# Fitting a nanobody to a bacterial PilZ domain protein

The starting design was a 112-residue nanobody modelled against a bacterial PilZ domain-containing protein.

Target sequence: MMDSGAGNSAGSDRKGKADRQFHRDYVVLRAIMSINEETPVSCGLMDISVGGAKCKMDFGEPKEKDKILLFVEAIGFRGKGSVIRTYYTPTGLEVAIKFDELQKDIPGKMLQYKIRSHESKLWKKQRR

Starting nanobody: EVQLVESGGGLVQAGGSLRLSCVASGITLKNNAMAWYRQPPGNERDWVATIFGSNTEYADSVKGRFTVSRDNAKNTLYLQMNSLEPEDTATYYCWDFFKNIWGQGTLVTVSS

Computed backbone of the complex, before any changes:
Amino acid sequence: MMDSGAGNSAGSDRKGKADRQFHRDYVVLRAIMSINEETPVSCGLMDISVGGAKCKMDFGEPKEKDKILLFVEAIGFRGKGSVIRTYYTPTGLEVAIKFDELQKDIPGKMLQYKIRSHESKLWKKQRR
Amino acid sequence: EVQLVESGGGLVQAGGSLRLSCVASGITLKNNAMAWYRQPPGNERDWVATIFGSNTEYADSVKGRFTVSRDNAKNTLYLQMNSLEPEDTATYYCWDFFKNIWGQGTLVTVSS
């Protein structure tokens, strides 16, 4: 219970520790993002769930409440959301996005991508 | 009104080349993102390549062999496919990011 609600105002370090438990999700996949319907820019997907995503920006400076259209090529994901948090790091700007609707097909898309990626590597090895 | 029409598919021997075209009408390709996907027989559509602005991105399986480009004056997206392999056999579709619109597809068959 403490990590769900009662500790949020009193113990941010517990949430911070959980968020930082080597969540070394660097850029895992390439993505592109439209901010407020403007020309899409490249970014890196760091994390994705049914409710949202975290991205590292190559270009552009999304701000809180900006409207986002996110496309993650390798898994065929296209989804609308808004920026709920931004964080400047030594390596660039990271943004957290909340999707407008739950994206329940994301776990399956990620699994399919992993399977295809593994099969492609095995196939290339066998062709030698 | 909005339409994407692919062409340029056909039968080619392994090691050969083909150039696919996707002509857009009712939308402008400039300042948009466009992608090529392919659907091998009996399988789901797989991402191939994306172009947005002057940037391009490719699936690992086609890097170095395929090139996506566009001609904004002709409102046309291209996919140049070199060193084709039998595994490249698929129906190839172009796709528009903002409108989420697909073309009808063009079949590419690579024989060994």

The nanobody lay across the target's strands. From CDR3, Trp95, Phe97 and Phe98 covered a patch including target Pro40, Leu69, Phe71 and Arg78, while Thr50 and Phe52 of CDR2 met target Ile32. Acidic framework residues formed salt bridges with the target's helical Arg116 and Arg127. Numbering runs sequentially along each chain, without an antibody scheme.

Every structure and outcome here came from computation, with nothing measured at the bench. Each mutant was made from, and compared with, the best design so far, called the working design.

## CDR1 and the aromatic contacts

With M34L applied, predicted binding was about the same, and the mutation was not kept. Neither methionine nor leucine made steady contact with the target from this CDR1 position.

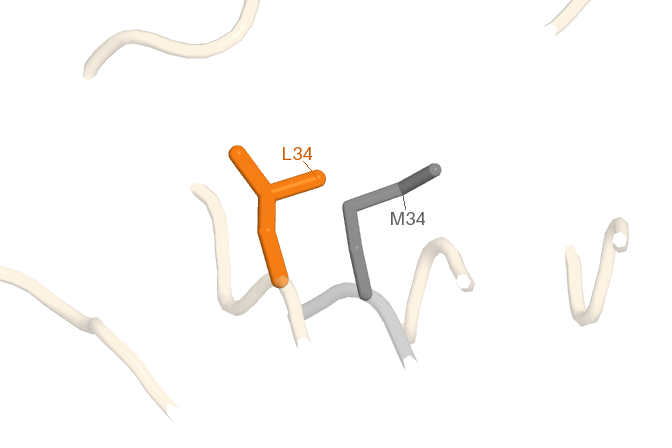
M34L has no target residue near enough to draw; close-ups show the old side chain in gray, the new in orange and target residues in blue. Here and below, any dashes link polar atoms that lie close in one sampled model; some don't hold up in repeat predictions, and the text doesn't count them.

As a result of W95M, predicted affinity decreased. The tryptophan had rested against target Phe71 and Arg78, whereas methionine found no lasting partner, and the binder's Phe97 lost target Ser34 and Pro40. A thin, flexible chain apparently could not replace the broad ring.

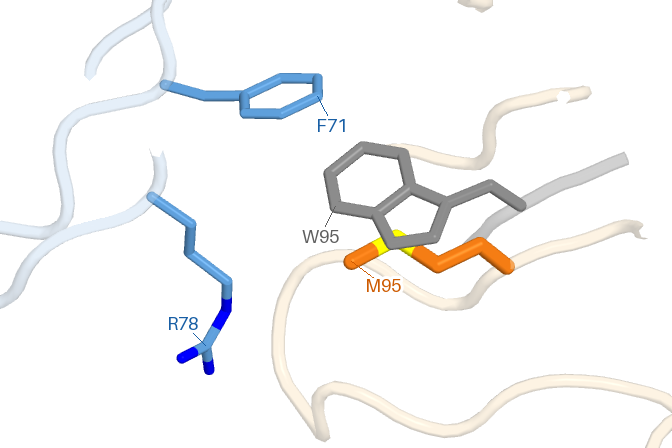
W95M beside target Phe71 and Arg78.

F52Y rendered the modelled binder less sticky toward the target. The phenylalanine had touched target Ile32, Val41 and Ser42. The mutant could not be placed reliably, so a poor fit for the added hydroxyl is only a guess.

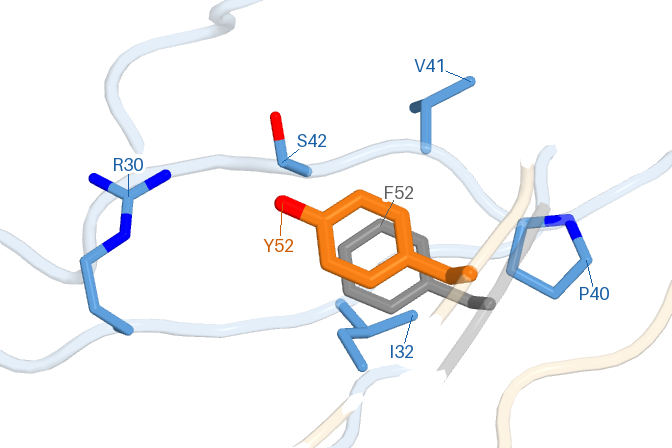
F52Y with target Arg30, Ile32, Pro40, Val41 and Ser42.

Swapping in W95N gave a far weaker predicted binder, with no dependable pose. Small, polar asparagine probably offered little of the surface that tryptophan had laid against target Phe71 and Arg78.

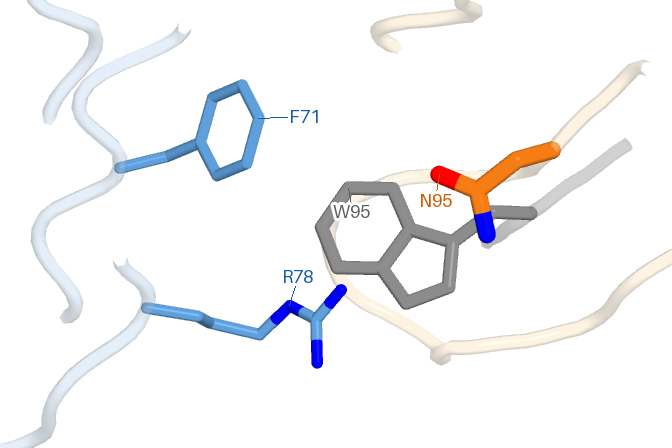
W95N beside target Phe71 and Arg78.

## CDR3 around target Arg78 and Phe71

With N100D applied, predicted binding was enhanced, and this mutant became the working design. Asparagine had already leaned on target Arg78. Aspartate, similar in shape but negatively charged, kept that contact and added a salt bridge, which presumably outweighed the loss of a hydrogen bond between binder Thr50 and target Glu73.

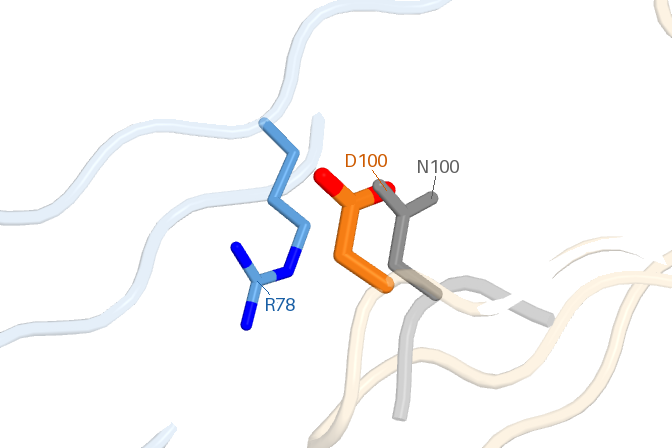
N100D beside target Arg78.

As a result of F97Y, computed affinity fell sharply. The phenylalanine had sat among target Ser34, Pro40, Leu69 and Phe71, with a backbone hydrogen bond to Arg78. The mutant's placement was uncertain, but burying a hydroxyl in such a largely nonpolar site would plausibly be costly.

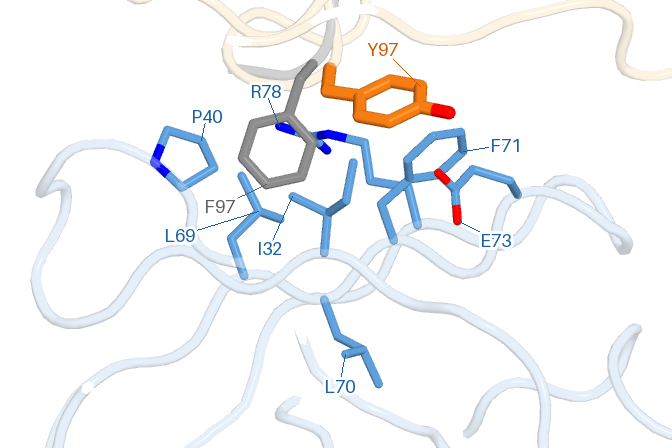
F97Y laid onto the earlier design's pose, among target residues including Ile32, Pro40, Leu69 and Phe71.

W95K left the binder much less sticky in the prediction, without a trustworthy pose. Lysine removed the ring that had met target Phe71 and may have brought a positive charge too near target Arg78. Like methionine and asparagine, it lacked tryptophan's flat aromatic face.

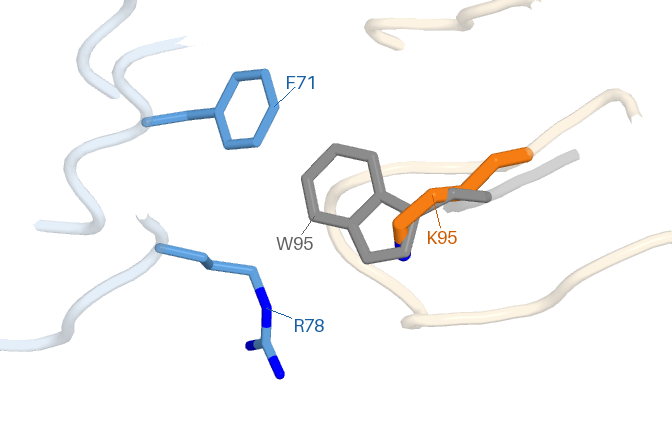
W95K beside target Phe71 and Arg78.

## The patches at target Glu73 and Pro40

Swapping in T50S produced a weaker predicted binder. This CDR2 threonine had nestled against target Ile32. Serine, a methyl group smaller, gave that up and hydrogen-bonded to target Arg30, while binder Tyr37 lost target Phe71. The new bond seemingly did not repay the lost packing.

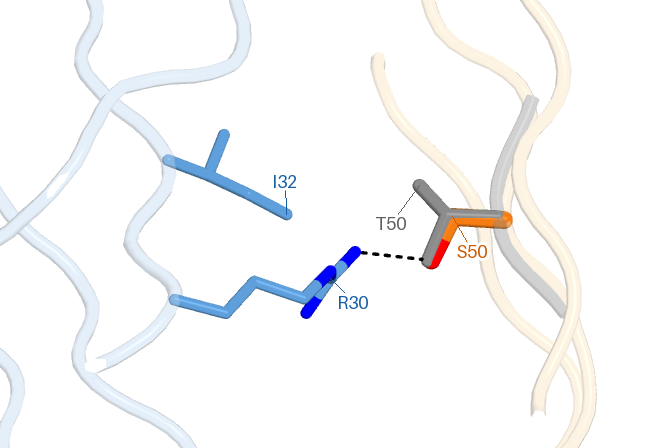
T50S with target Arg30 and Ile32, the old binder laid onto the new pose.

With F98N applied, predicted binding was greatly reduced. This CDR3 ring had contacted target Ser34, Glu37 and Pro40, and the residue had made a backbone hydrogen bond to target Arg78. No reliable arrangement emerged for the mutant, perhaps because asparagine was too polar a partner for the proline.

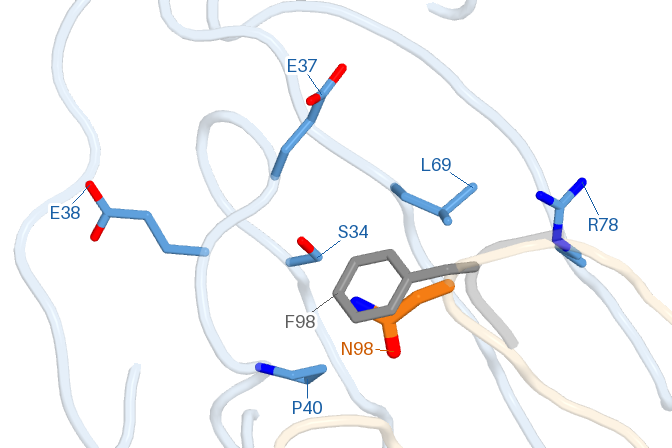
F98N among target residues including Ser34, Glu37, Pro40 and Arg78.

As a result of E57L, expected affinity dropped steeply. The CDR2 glutamate had been close to target Glu73, so removing a like charge might have seemed helpful. Yet the mutant had no convincing pose, and the contacts did not explain the loss.

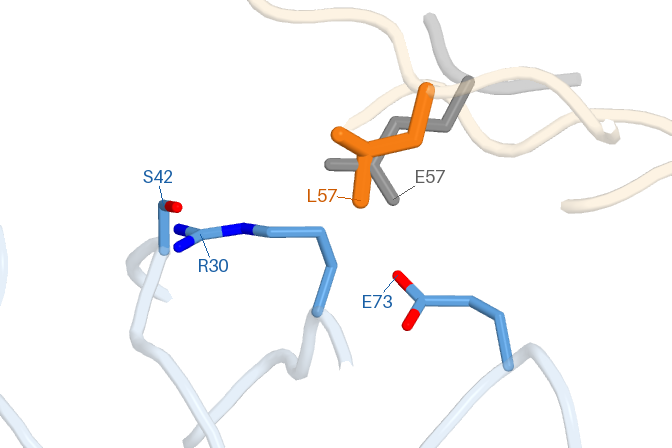
E57L with target Arg30, Ser42 and Glu73.

F98L made the modelled binder stickier and joined N100D in the working design. Leucine let go of target Ser34 and Glu37 but retained Pro40 and the backbone hydrogen bond to Arg78. Elsewhere, binder Ala33 reached target Ile32, binder Thr50 regained its hydrogen bond to target Glu73, and binder Glu57 settled against that same glutamate. A smaller side chain that was still hydrophobic may have let the neighbouring loops sit more snugly.

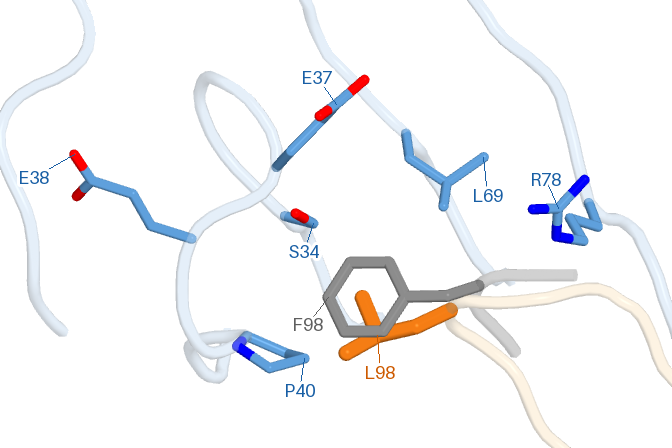
F98L among target residues including Ser34, Glu37, Pro40 and Arg78.

## Across the strands around target Ile32

With F97W swapped in, the nanobody ended up a far weaker predicted binder. Its Phe97 had by now been touching target Ile32, Ser34, Pro40, Leu69, Leu70, Phe71 and Arg78. Tryptophan preserved the backbone hydrogen bond but lost the packing against Ser34, Leu70 and Arg78. Target Glu73 also lost its hydrogen bond to binder Thr50 and its contact with binder Glu57. Together with F97Y, this suggested a site with little room for anything beyond phenylalanine.

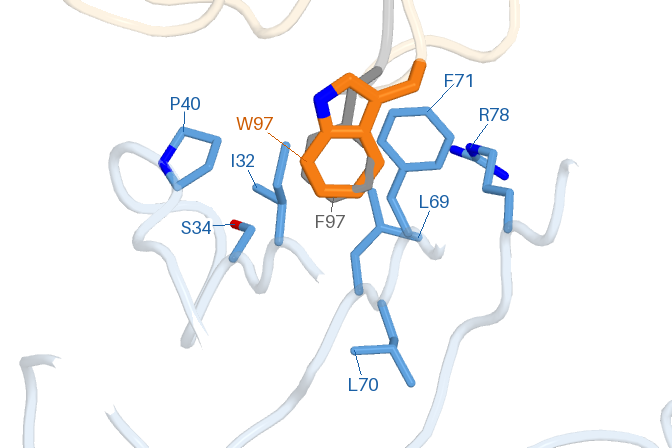
F97W among target residues including Ile32, Ser34, Leu70, Phe71 and Arg78.

With E57L applied to the updated working design, predicted binding was again much reduced. Leucine touched target Glu73 as the glutamate had, but binder Thr50 lost its hydrogen bond there, and binder Ala33 and Tyr37 parted from target Ile32 and Gly76, respectively. Glu57 may have helped seat the binder in a way its own contacts did not reveal.

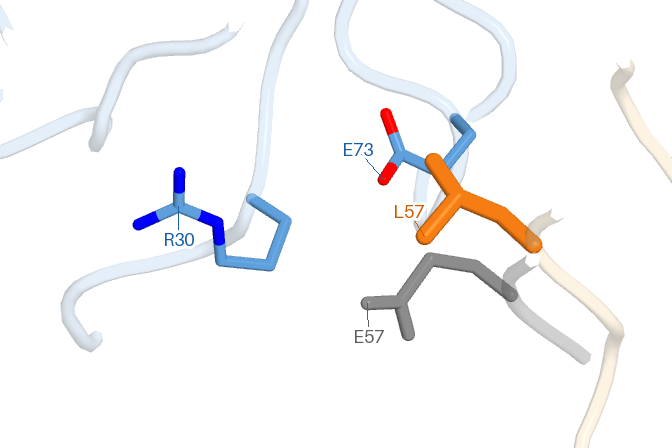
E57L with target Arg30 and Glu73.

As a result of F52L, predicted affinity increased, and the mutation was carried forward. Leucine held on to target Ile32, Pro40 and Val41, giving up only Ser42. Binder Thr50 gained contact with target Phe71, binder Glu57 met target Arg30, and framework Glu85 formed a salt bridge with target Arg127. Since the larger tyrosine had fared worse, a compact hydrophobic side chain probably suited this spot better.

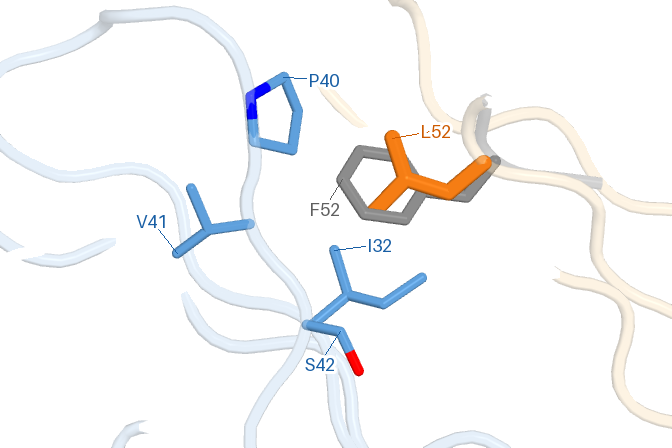
F52L with target Ile32, Pro40, Val41 and Ser42.

## The middle of CDR3

K99Y rendered the modelled binder far less sticky. Lysine had only grazed target Arg78, and tyrosine made no consistent contact. Binder Tyr37 gained target Phe71, but binder Thr50, Glu57 and Phe97 lost their packing against target Phe71, Glu73 and Leu70, respectively. The harm was perhaps indirect, through a shift in how the loop sat.

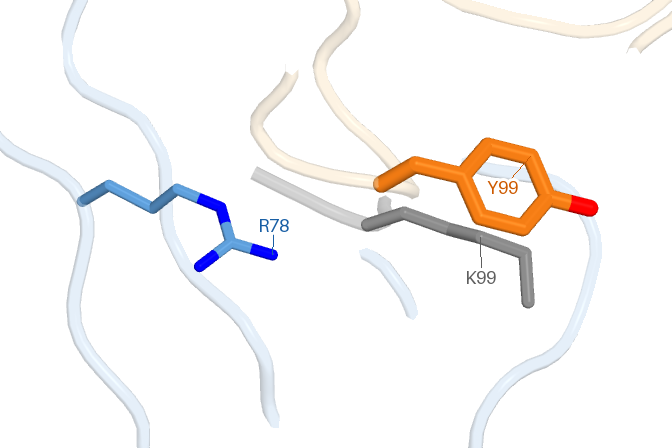
K99Y beside target Arg78.

Swapping in L98D yielded a much weaker predicted binder that could not be positioned with confidence. Leucine had covered target Pro40 and made a backbone hydrogen bond to Arg78. Despite that nearby positive charge, aspartate fared poorly, as asparagine had, pointing to a need for nonpolar surface here.

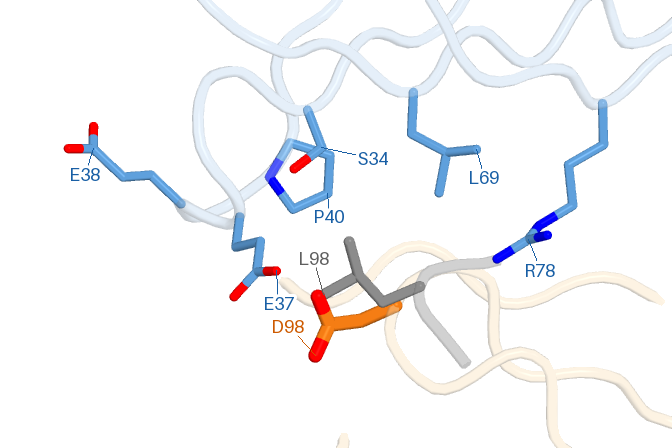
L98D among target residues including Glu37, Glu38, Pro40 and Arg78.

## The whole interface

The best design overall was F52L/F98L/N100D, with a confidently modelled interface and far better predicted binding than the start.

Final nanobody: EVQLVESGGGLVQAGGSLRLSCVASGITLKNNAMAWYRQPPGNERDWVATILGSNTEYADSVKGRFTVSRDNAKNTLYLQMNSLEPEDTATYYCWDFLKDIWGQGTLVTVSS

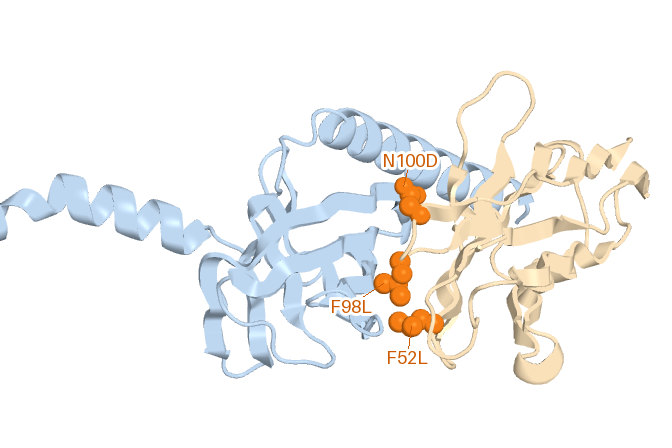
The final complex, with the target in pale blue, the binder in pale orange and the F52L/F98L/N100D side chains as orange spheres.

The predictions favored a binder that covered the target's strands with closely fitted hydrophobic side chains. In CDR3, that meant tryptophan at 95 against target Phe71 and Arg78, and phenylalanine at 97 amid target Ile32, Pro40, Leu69 and Phe71. At binder positions 52 and 98, both touching target Pro40, leucine was preferred to phenylalanine. Around this core, the predictions favored aspartate at 100 to pair with target Arg78, along with threonine at 50 and glutamate at 57 beside target Glu73.

They argued against giving up the ring at binder position 95, enlarging the rings at 52 or 97, trimming Thr50 to serine, or putting a small polar or acidic residue at 98. Leucine at 57 and tyrosine at 99 were also costly in the models, although the residues they replaced had looked dispensable from their own contacts.